# Editing a minibinder against a ribosomal protein acetyltransferase

The target is the [ribosomal protein bS18]-alanine N-acetyltransferase from Rhodobacterales, or possibly one domain of it: MTPEQLEAIHEAAFTQTRPWSASEFSSFLESPLCFLVTNDESFALGRVIGPEAELLTLAVHPMTQGKGLGRICLEQFESAAQIRGAEESFLEVAADNTPAISLYKTNGYTQISHRKNYYETTDGTRRDALIFRKSLIF

The starting design is a helical minibinder of 73 residues: NNGGDDAEDERARAAIHAAAVEELREFEAEGVISEKEFELLERRAYRRLELAPSPADARRRLDRLLEEIEELR

The predicted pose of the binder on its target:
């Protein structure tokens, strides 16, 4: 999957925030700390530093939603993180992203923090973020 | 970590955070990490400070993060 394909999927899936650019995805793919898992029109981008994995983004194209691809990408991300030595996984999600929050909660993630006014949007308002954690020691 | 040193704890955490952000900015300026990577790593550093049981734990984990990025140079 090319950076341009990742950009297109991310833009389609994240309509309320600034989509990540192909250049930004290219930079992540060049990093030895980062890794990508893909399933056709879905992907997860992860990073492991020491014992901590981070799910940087997970996108499922709207036309392929409802097929469990989000869960599959999340599980593949977790497996790849474990191979890289991670013992726990963290992620940040917009507090109003109800579908993503439901996915993480039903897959063993627990909210550990709520950061008010975390992101500034282009219209001058700020969005809250939720921080989730899951142990990867099975 | 007890109540008598809360202000000192907060100052220590603030100093650790500022030093880490400064190093991350240097990595970004040198092209070791991208601007987007800097944004996400800064948020990761803040998370570590928030969740650490002590300033010493926060420093240890942030030093490891910075060391692994340094190895990319």
């Amino acid at each position: 999957m090319t950076p341009e394909q990742l950009e297109a999927i991310h833009e389609a899936a994240f309509t309320q925030t600034r989509p990540w650019s192909a250049s930004e995805f290219s930079s992540f793919l060049e990093s030895p700390l980062c890794f990508l898992v893909t399933n056709d029109e879905s992907f997860a981008l992860g990073r492991v530093i020491g014992p901590e994995a981070e799910l940087l983004t997970l996108a499922v194209h709207p036309m392929t939603q409802g097929k469990g691809l989000g869960r599959i990408c999340l599980e593949q991300f977790e497996s790849a993180a474990q191979i890289r030595g991670a013992e726990e996984s963290f992620l940040e999600v917009a507090a109003d992203n109800t579908p993503a929050i439901s996915l993480y909660k039903t897959n063993g993630y627990t909210q550990i923090s709520h950061r008010k006014n975390y992101y500034e949007t282009t219209d001058g308002t700020r969005r809250d973020a939720l921080i989730f954690r899951k142990s990867l020691i099975f | 970590n007890n109540g008598g040193d809360d202000a000192e704890d907060e100052r220590a955490r603030a100093a650790i955070h500022a030093a880490a952000v400064e190093e991350l900015r240097e990595f970004e300026a040198e092209g070791v990490i991208s601007e987007k990577e800097f944004e996400l790593l800064e948020r990761r550093a803040y998370r570590r400070l928030e969740l650490a049981p002590s300033p010493a734990d926060a420093r240890r984990r942030l030093d490891r993060l910075l060391e692994e990025i340094e190895e990319l140079r």

The binder lays its second helix across a site of mixed chemistry. At one end, the target offers the aromatic rings of Trp20 and Phe28. Its strands carry the acidic Glu52, Glu54 and Glu92, the basic Arg47 and Arg115, and a hydrophobic patch of Phe90, Ile112 and Ile131. The binder's third helix rests against target Ile49 and the loop residues Pro32 and Leu33. Both chains have an arginine at position 47, and edits always refer to the binder.

All structures and outcomes here are computed predictions, so experiments might show something different.

1. The first candidate combines Leu40Arg, Arg43Met and Tyr46Trp, all in the second helix, and it ranks higher than the starting design. Arg40 keeps the leucine's contacts with target Trp20 and Phe28, reaches Leu56, and adds salt bridges to Glu54 and Glu92. Arginine can do both jobs because its charge sits at the end of a long aliphatic stem. Met43 gives up a salt bridge to target Glu92 and lies against Glu92, Arg115, Tyr118 and Ile131, while Trp46 stays on target Arg115 and extends to Ile131. No edit can be credited alone, and all three are carried forward in the best design so far.

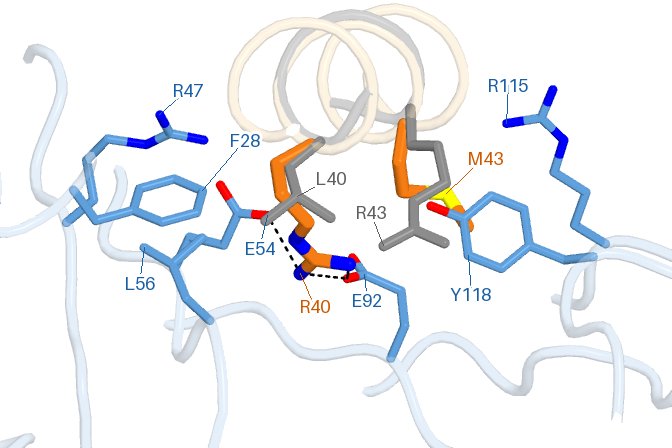
Leu40Arg and Arg43Met, with old side chains in gray, new ones in orange, and target residues including Phe28, Glu54, Glu92 and Tyr118 in blue. Throughout, dashed lines are the polar contacts of just the one model drawn; the description keeps to bonds found in a majority of the models.

2. With Leu41Val, Arg44Glu, Arg47Leu and Glu68Asp, predicted binding is reduced relative to the best design so far. Glu44 turns a repulsion from target Arg47 into a salt bridge, but now sits near the like charges of target Glu52 and Glu54. Leu47 still covers target Phe90 and Ile131 but cannot pair with Glu52. The shorter Val41 hardly reaches target Arg47, and Asp68 remains on target Ile49. A poorer charge match to the acidic strands is a plausible cause, and the edits are dropped.

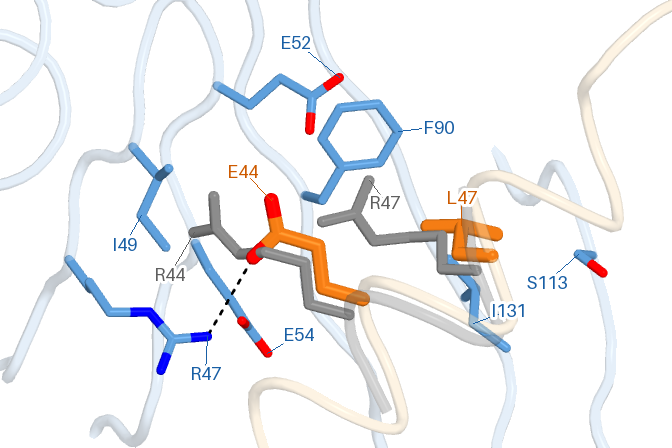
Arg44Glu and Arg47Leu with target Arg47, Glu52, Glu54, Phe90 and Ile131.

3. Lys36Pro, Arg44Leu, Trp46Tyr and Leu72Ala give a far poorer predicted binder. The complex cannot be modelled with confidence, so only the old contacts are known. Lys36 lies on target Trp20, Glu24 and Phe28, Arg44 pairs with target Glu54, Trp46 covers target Arg115 and Ile131, and Leu72 meets target Pro32 and Leu33. With changes spread so widely, the loss cannot be assigned to any one of them.

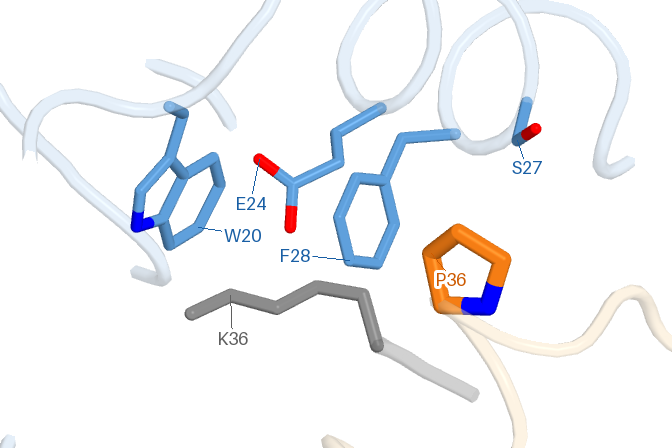
Lys36Pro with target Trp20, Glu24, Ser27 and Phe28.

4. Arg47Asn, made alone, ranks far lower than the best design so far. The binder's Arg47 forms a salt bridge with target Glu52 and rests on Phe90 and Ile131, whereas the asparagine version has no reliable placement. Asparagine is short, polar and neutral, so it probably supplies neither the charge nor the reach. This single edit shows how much the prediction depends on position 47.

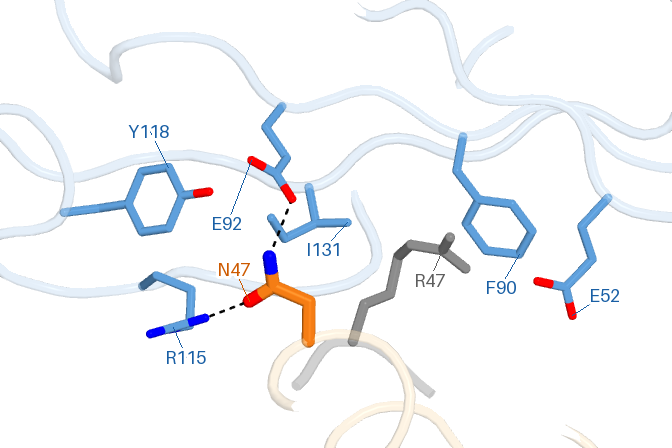
Arg47Asn with target residues including Glu52, Phe90 and Ile131.

5. The candidate carrying Glu37Ser, Met43Ile and Glu68Asp is inferior by the score. It replaces a glutamate that hydrogen-bonds to target Ser27 and touches Phe28, a methionine set among target Glu92, Arg115, Tyr118 and Ile131, and a glutamate on target Ile49. Branched isoleucine may fit less easily than flexible methionine, but there is no trustworthy structure to check this against, and the other edits could also be responsible.

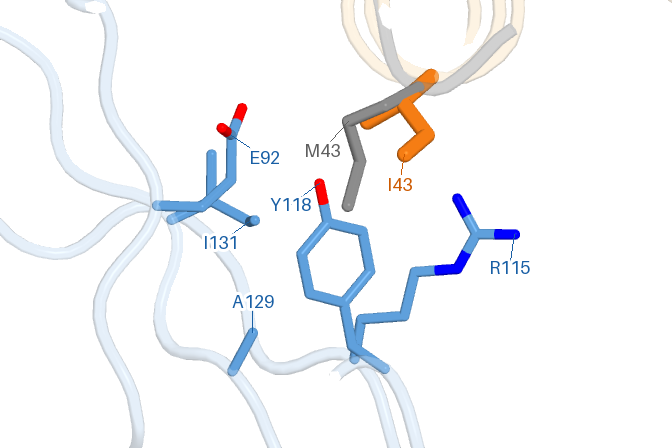
Met43Ile with target Glu92, Arg115, Tyr118, Ala129 and Ile131.

6. Together, Glu42Leu and Arg47Leu are predicted to destabilize the complex greatly. Each removes a salt bridge, from binder Glu42 to target Arg115 and from binder Arg47 to target Glu52, and the resulting binding mode is uncertain. Leu47 still allows a modelled complex in candidate 2, so the larger loss here may reflect the added edit at position 42 or the combination.

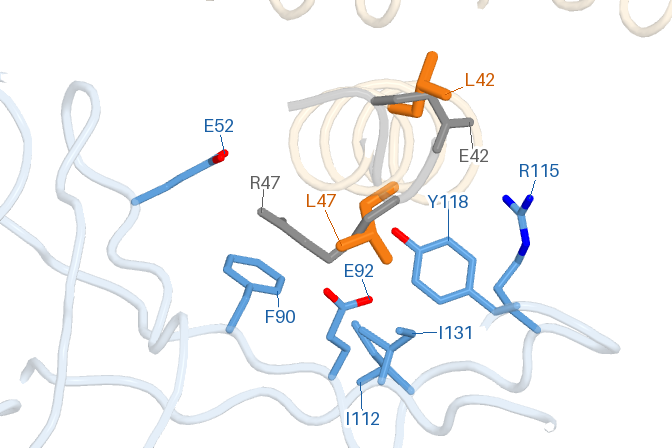
Arg47Leu and Glu42Leu with target Glu52, Phe90, Arg115 and Ile131.

7. Lys36Ala comes with Arg40Leu and Met43Arg, which restore two starting residues, and predicted binding is reduced. Ala36 keeps target Glu24 and Phe28 but loses Trp20. Leu40 holds target Trp20, Phe28 and Leu56 without the salt bridges to Glu54 and Glu92. Arg43 hydrogen-bonds to target Tyr118 but lacks the methionine's broader packing, and binder Glu42 loses its pairing with target Arg115. This supports keeping Arg40 and Met43, although it isolates neither.

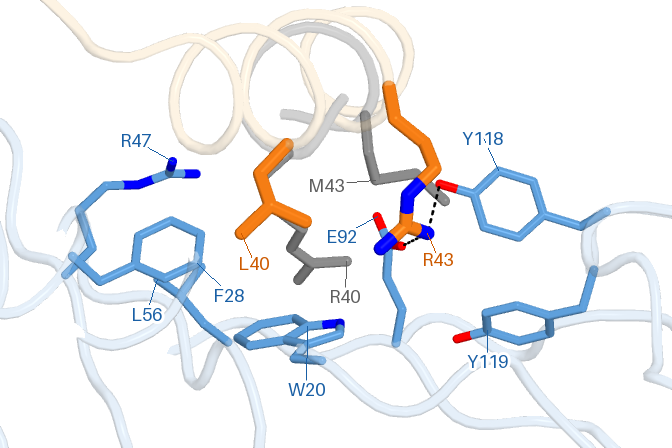
Arg40Leu and Met43Arg with target Trp20, Phe28, Leu56, Glu92 and Tyr118.

8. Met43Tyr with Leu51Trp ranks far lower. Both put bulky rings where aliphatic side chains already meet the target, Met43 beside target Arg115 and Tyr118, and Leu51 on target Phe90 and Ile112. Crowding is a reasonable guess, though no dependable arrangement of the two chains emerges to confirm it.

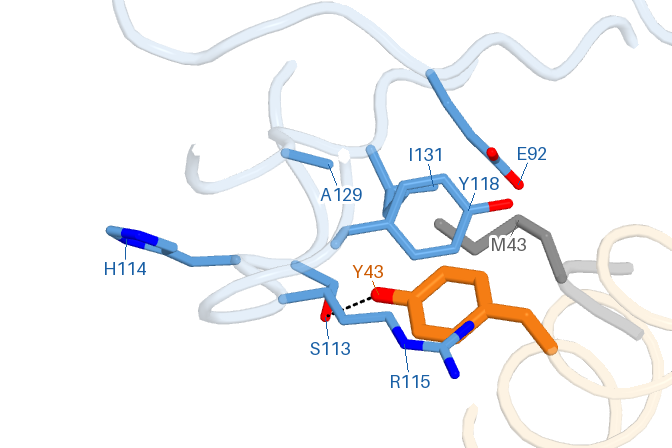
Met43Tyr with target residues including Glu92, Arg115, Tyr118 and Ile131.

9. Pairing Lys36Pro with Trp46Gly makes a candidate that is far inferior by the score. Its position on the target is again unresolved. Glycine removes the ring that covers target Arg115 and Ile131 and tends to loosen a helix, while proline replaces the lysine lying on target Trp20, Glu24 and Phe28. Like candidate 3, this one changes positions 36 and 46 together, so their effects cannot be separated here.

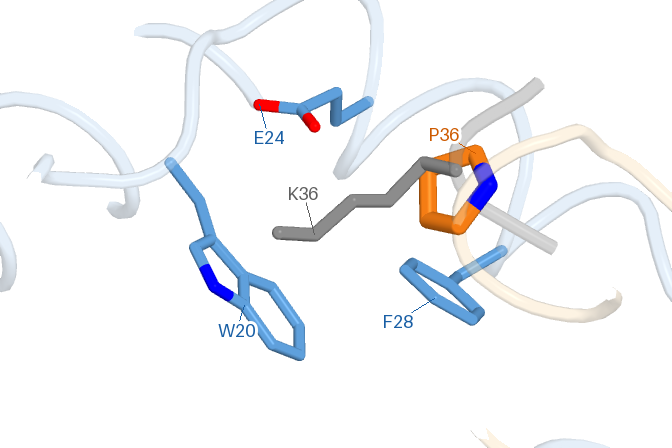
Lys36Pro with target Trp20, Glu24 and Phe28.

10. The single edit Glu39Trp yields a poorer predicted binder. The glutamate only grazes target Tyr118, and the much larger tryptophan does no more. Elsewhere, binder Arg40 comes off target Trp20 and Phe28, and binder Glu37 trades its hydrogen bond to target Ser27 for a salt bridge to target Arg47. The ring apparently adds hydrophobic surface without finding anywhere to bury it.

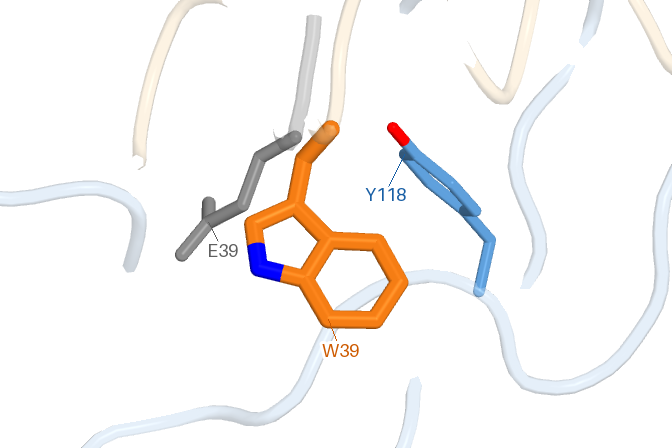
Glu39Trp with target Tyr118.

11. Leu51Phe is predicted to destabilize the complex. Near the end of the second helix, the leucine touches target Phe90 and Ile112, whereas the phenylalanine lies on Ile112 and Ser113. Binder Arg47 also loses contact with target Ile131, although binder Glu39 gains a backbone hydrogen bond with target Tyr118. Taken with candidate 8, this suggests that leucine fits the patch better than an aromatic ring. Candidate 1 remains the best design so far.

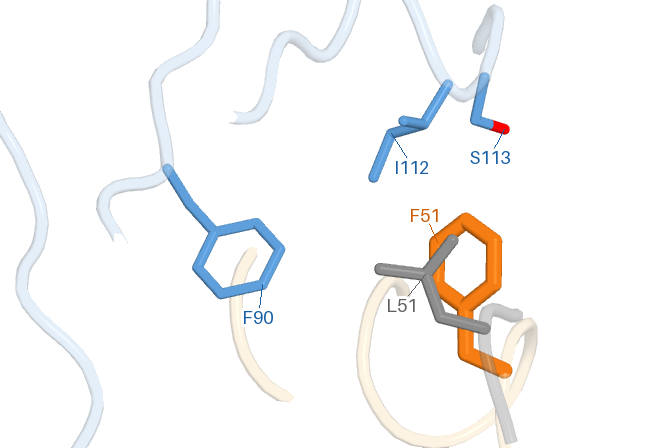
Leu51Phe with target Phe90, Ile112 and Ser113.

12. With Arg48Glu, predicted binding is improved. The local contacts do not explain this, since a salt bridge to target Glu52 gives way to neighbouring negative charges. Shifts elsewhere may compensate. Binder Arg40 and Arg44 gain hydrogen bonds to the target backbone at Leu56 and Ile49 respectively, although Arg40 leaves target Trp20 and Phe28 and binder Glu37 loses its bond to target Ser27. This candidate becomes the best design so far.

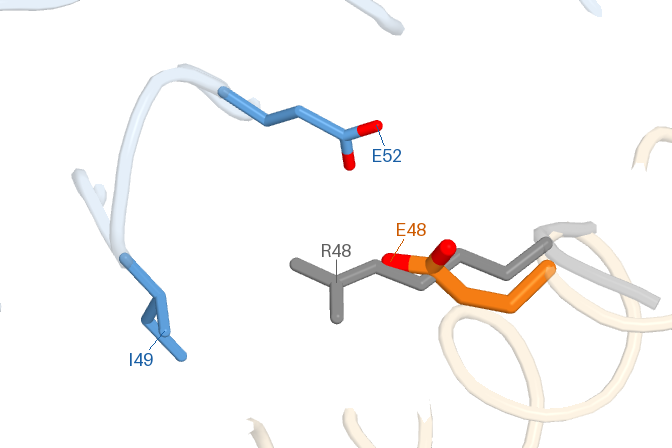
Arg48Glu with target Ile49 and Glu52.

13. Arg44Thr together with Glu48Arg, which reverses the previous edit, is far superior by the score. Arg44 pairs with target Glu52 and Glu54 but also brings its positive charge close to target Arg47. The small, neutral Thr44 instead hydrogen-bonds to both target Arg47 and Glu54. Arg48 recovers its salt bridge to target Glu52, and binder Arg40 returns to target Phe28. Because this candidate differs from the lower-ranked candidate 1 only at position 44, the threonine earns the credit for that gap. A hydroxyl probably suits a spot flanked by both charges, where arginine and glutamate each meet some repulsion. This is now the best design so far.

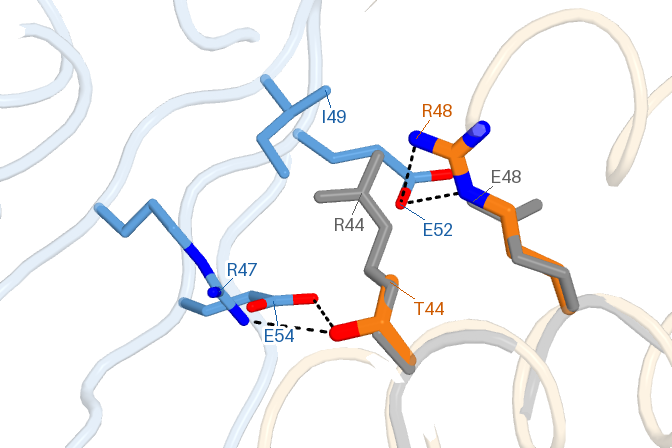
Arg44Thr and Glu48Arg with target Arg47, Ile49, Glu52 and Glu54.

14. His17Phe, Lys36Pro, Arg64Glu and Glu68Tyr give a better predicted binder. Pro36 sits against target Glu24, Ser27 and Phe28, giving up Trp20, and lies near the start of the second helix, where proline is usually tolerated. In the third helix, Tyr68 covers target Gly50 as well as Ile49, while position 64 makes no lasting contact before or after. Phe17, in the first helix, only brushes target Arg115. Binder Glu37 also gains a hydrogen bond to target Ser31, and binder Trp46 reaches target His114. All four edits are carried forward, with the credit unresolved. Since proline is acceptable here, the losses in candidates 3 and 9 more likely involve their other edits, which both include replacing Trp46.

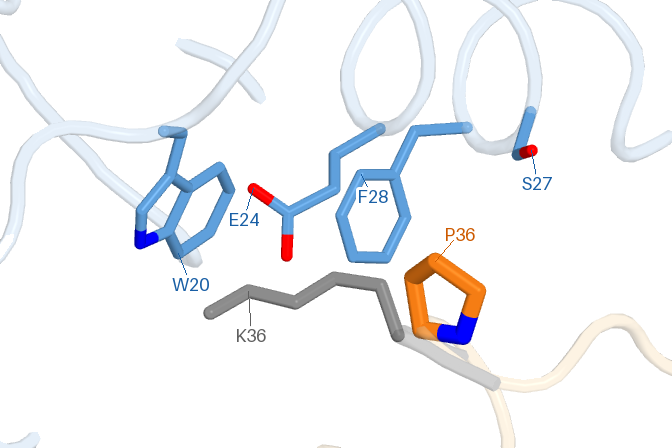
Lys36Pro with target Trp20, Glu24, Ser27 and Phe28.

15. After Leu41Gln and Glu50Leu, predicted binding is greatly reduced. Old and new side chains alike make only glancing contact, position 41 with target Arg47 and Ile49, and position 50 with target Ser113. Binder Pro36 and Glu37 lose their contacts with target Ser27 and Ser31 respectively, while binder Thr44 and Leu51 gain contacts with target Glu54 and Phe90. These mixed changes do not account for so large a drop.

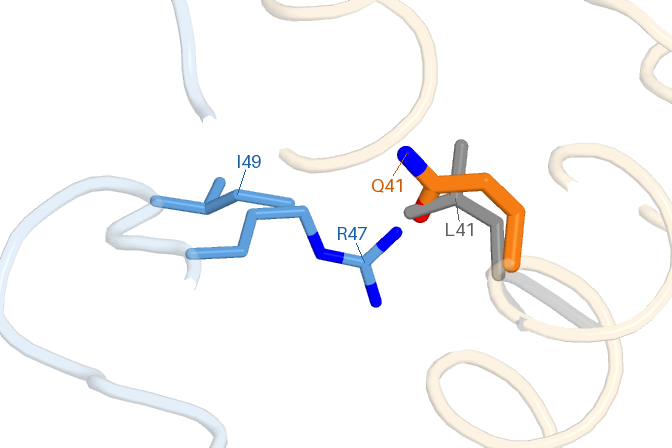
Leu41Gln with target Arg47 and Ile49.

16. The candidate with Arg40Glu and Glu42Pro ranks far lower than the best design so far. Glu40 still touches target Phe28 but loses Leu56 and the salt bridge to Glu92. Pro42 gives up the pairing with target Arg115, and binder Trp46 comes away from target His114 and Ile131. An acid facing an acidic surface and a proline in the middle of a helix are both likely liabilities, and neither edit is kept.

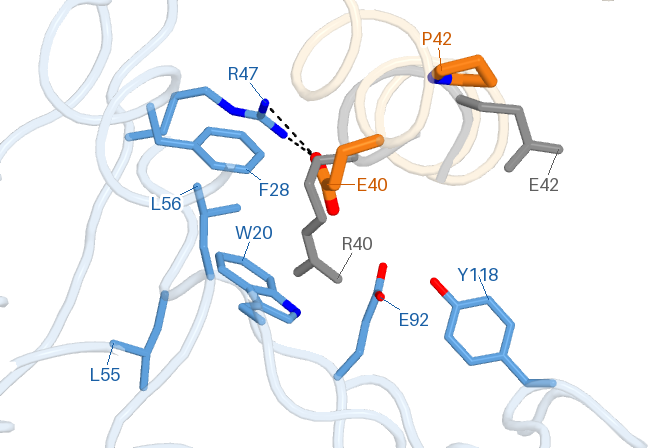
Arg40Glu and Glu42Pro with target residues including Phe28, Leu56 and Glu92.

Candidate 14 is the best design overall, ranking far higher than the start with a confidently predicted interface. It carries His17Phe, Lys36Pro, Leu40Arg, Arg43Met, Arg44Thr, Tyr46Trp, Arg64Glu and Glu68Tyr.

Its sequence is: NNGGDDAEDERARAAIFAAAVEELREFEAEGVISEPEFERLEMTAWRRLELAPSPADARRRLDELLEYIEELR

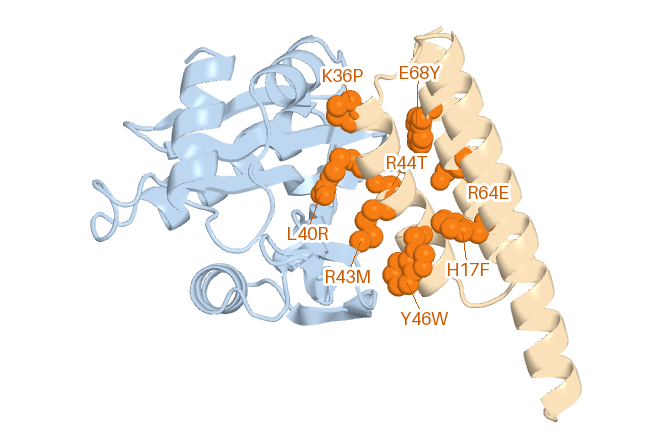
The final complex, with the target in pale blue, the binder in pale orange, and side chains that differ from the start as orange spheres.

The predictions favor a binder whose second helix matches this target's charges position by position. The clearest evidence is for arginine at 47, spanning the target's acidic Glu52 and hydrophobic Phe90 and Ile131, for small, neutral threonine at 44 beside target Arg47, and for leucine at 51 on target Ile112. Combined edits also support arginine at 40 toward target Phe28 and Glu92, glutamate at 42 against target Arg115, flexible methionine at 43, and tryptophan at 46 over target Arg115 and Ile131. Proline at 36 and tyrosine at 68 fit at the edges of the site, and the salt bridge from position 48 appears dispensable.

The predictions disfavor shorter, neutral residues at 47 and added aromatic bulk at 39 or 51. On the less certain evidence of combined edits, they also disfavor an acid at 40, branched or aromatic residues at 43, proline or glycine in the middle of the second helix, and the pairing of glutamine at 41 with leucine at 50.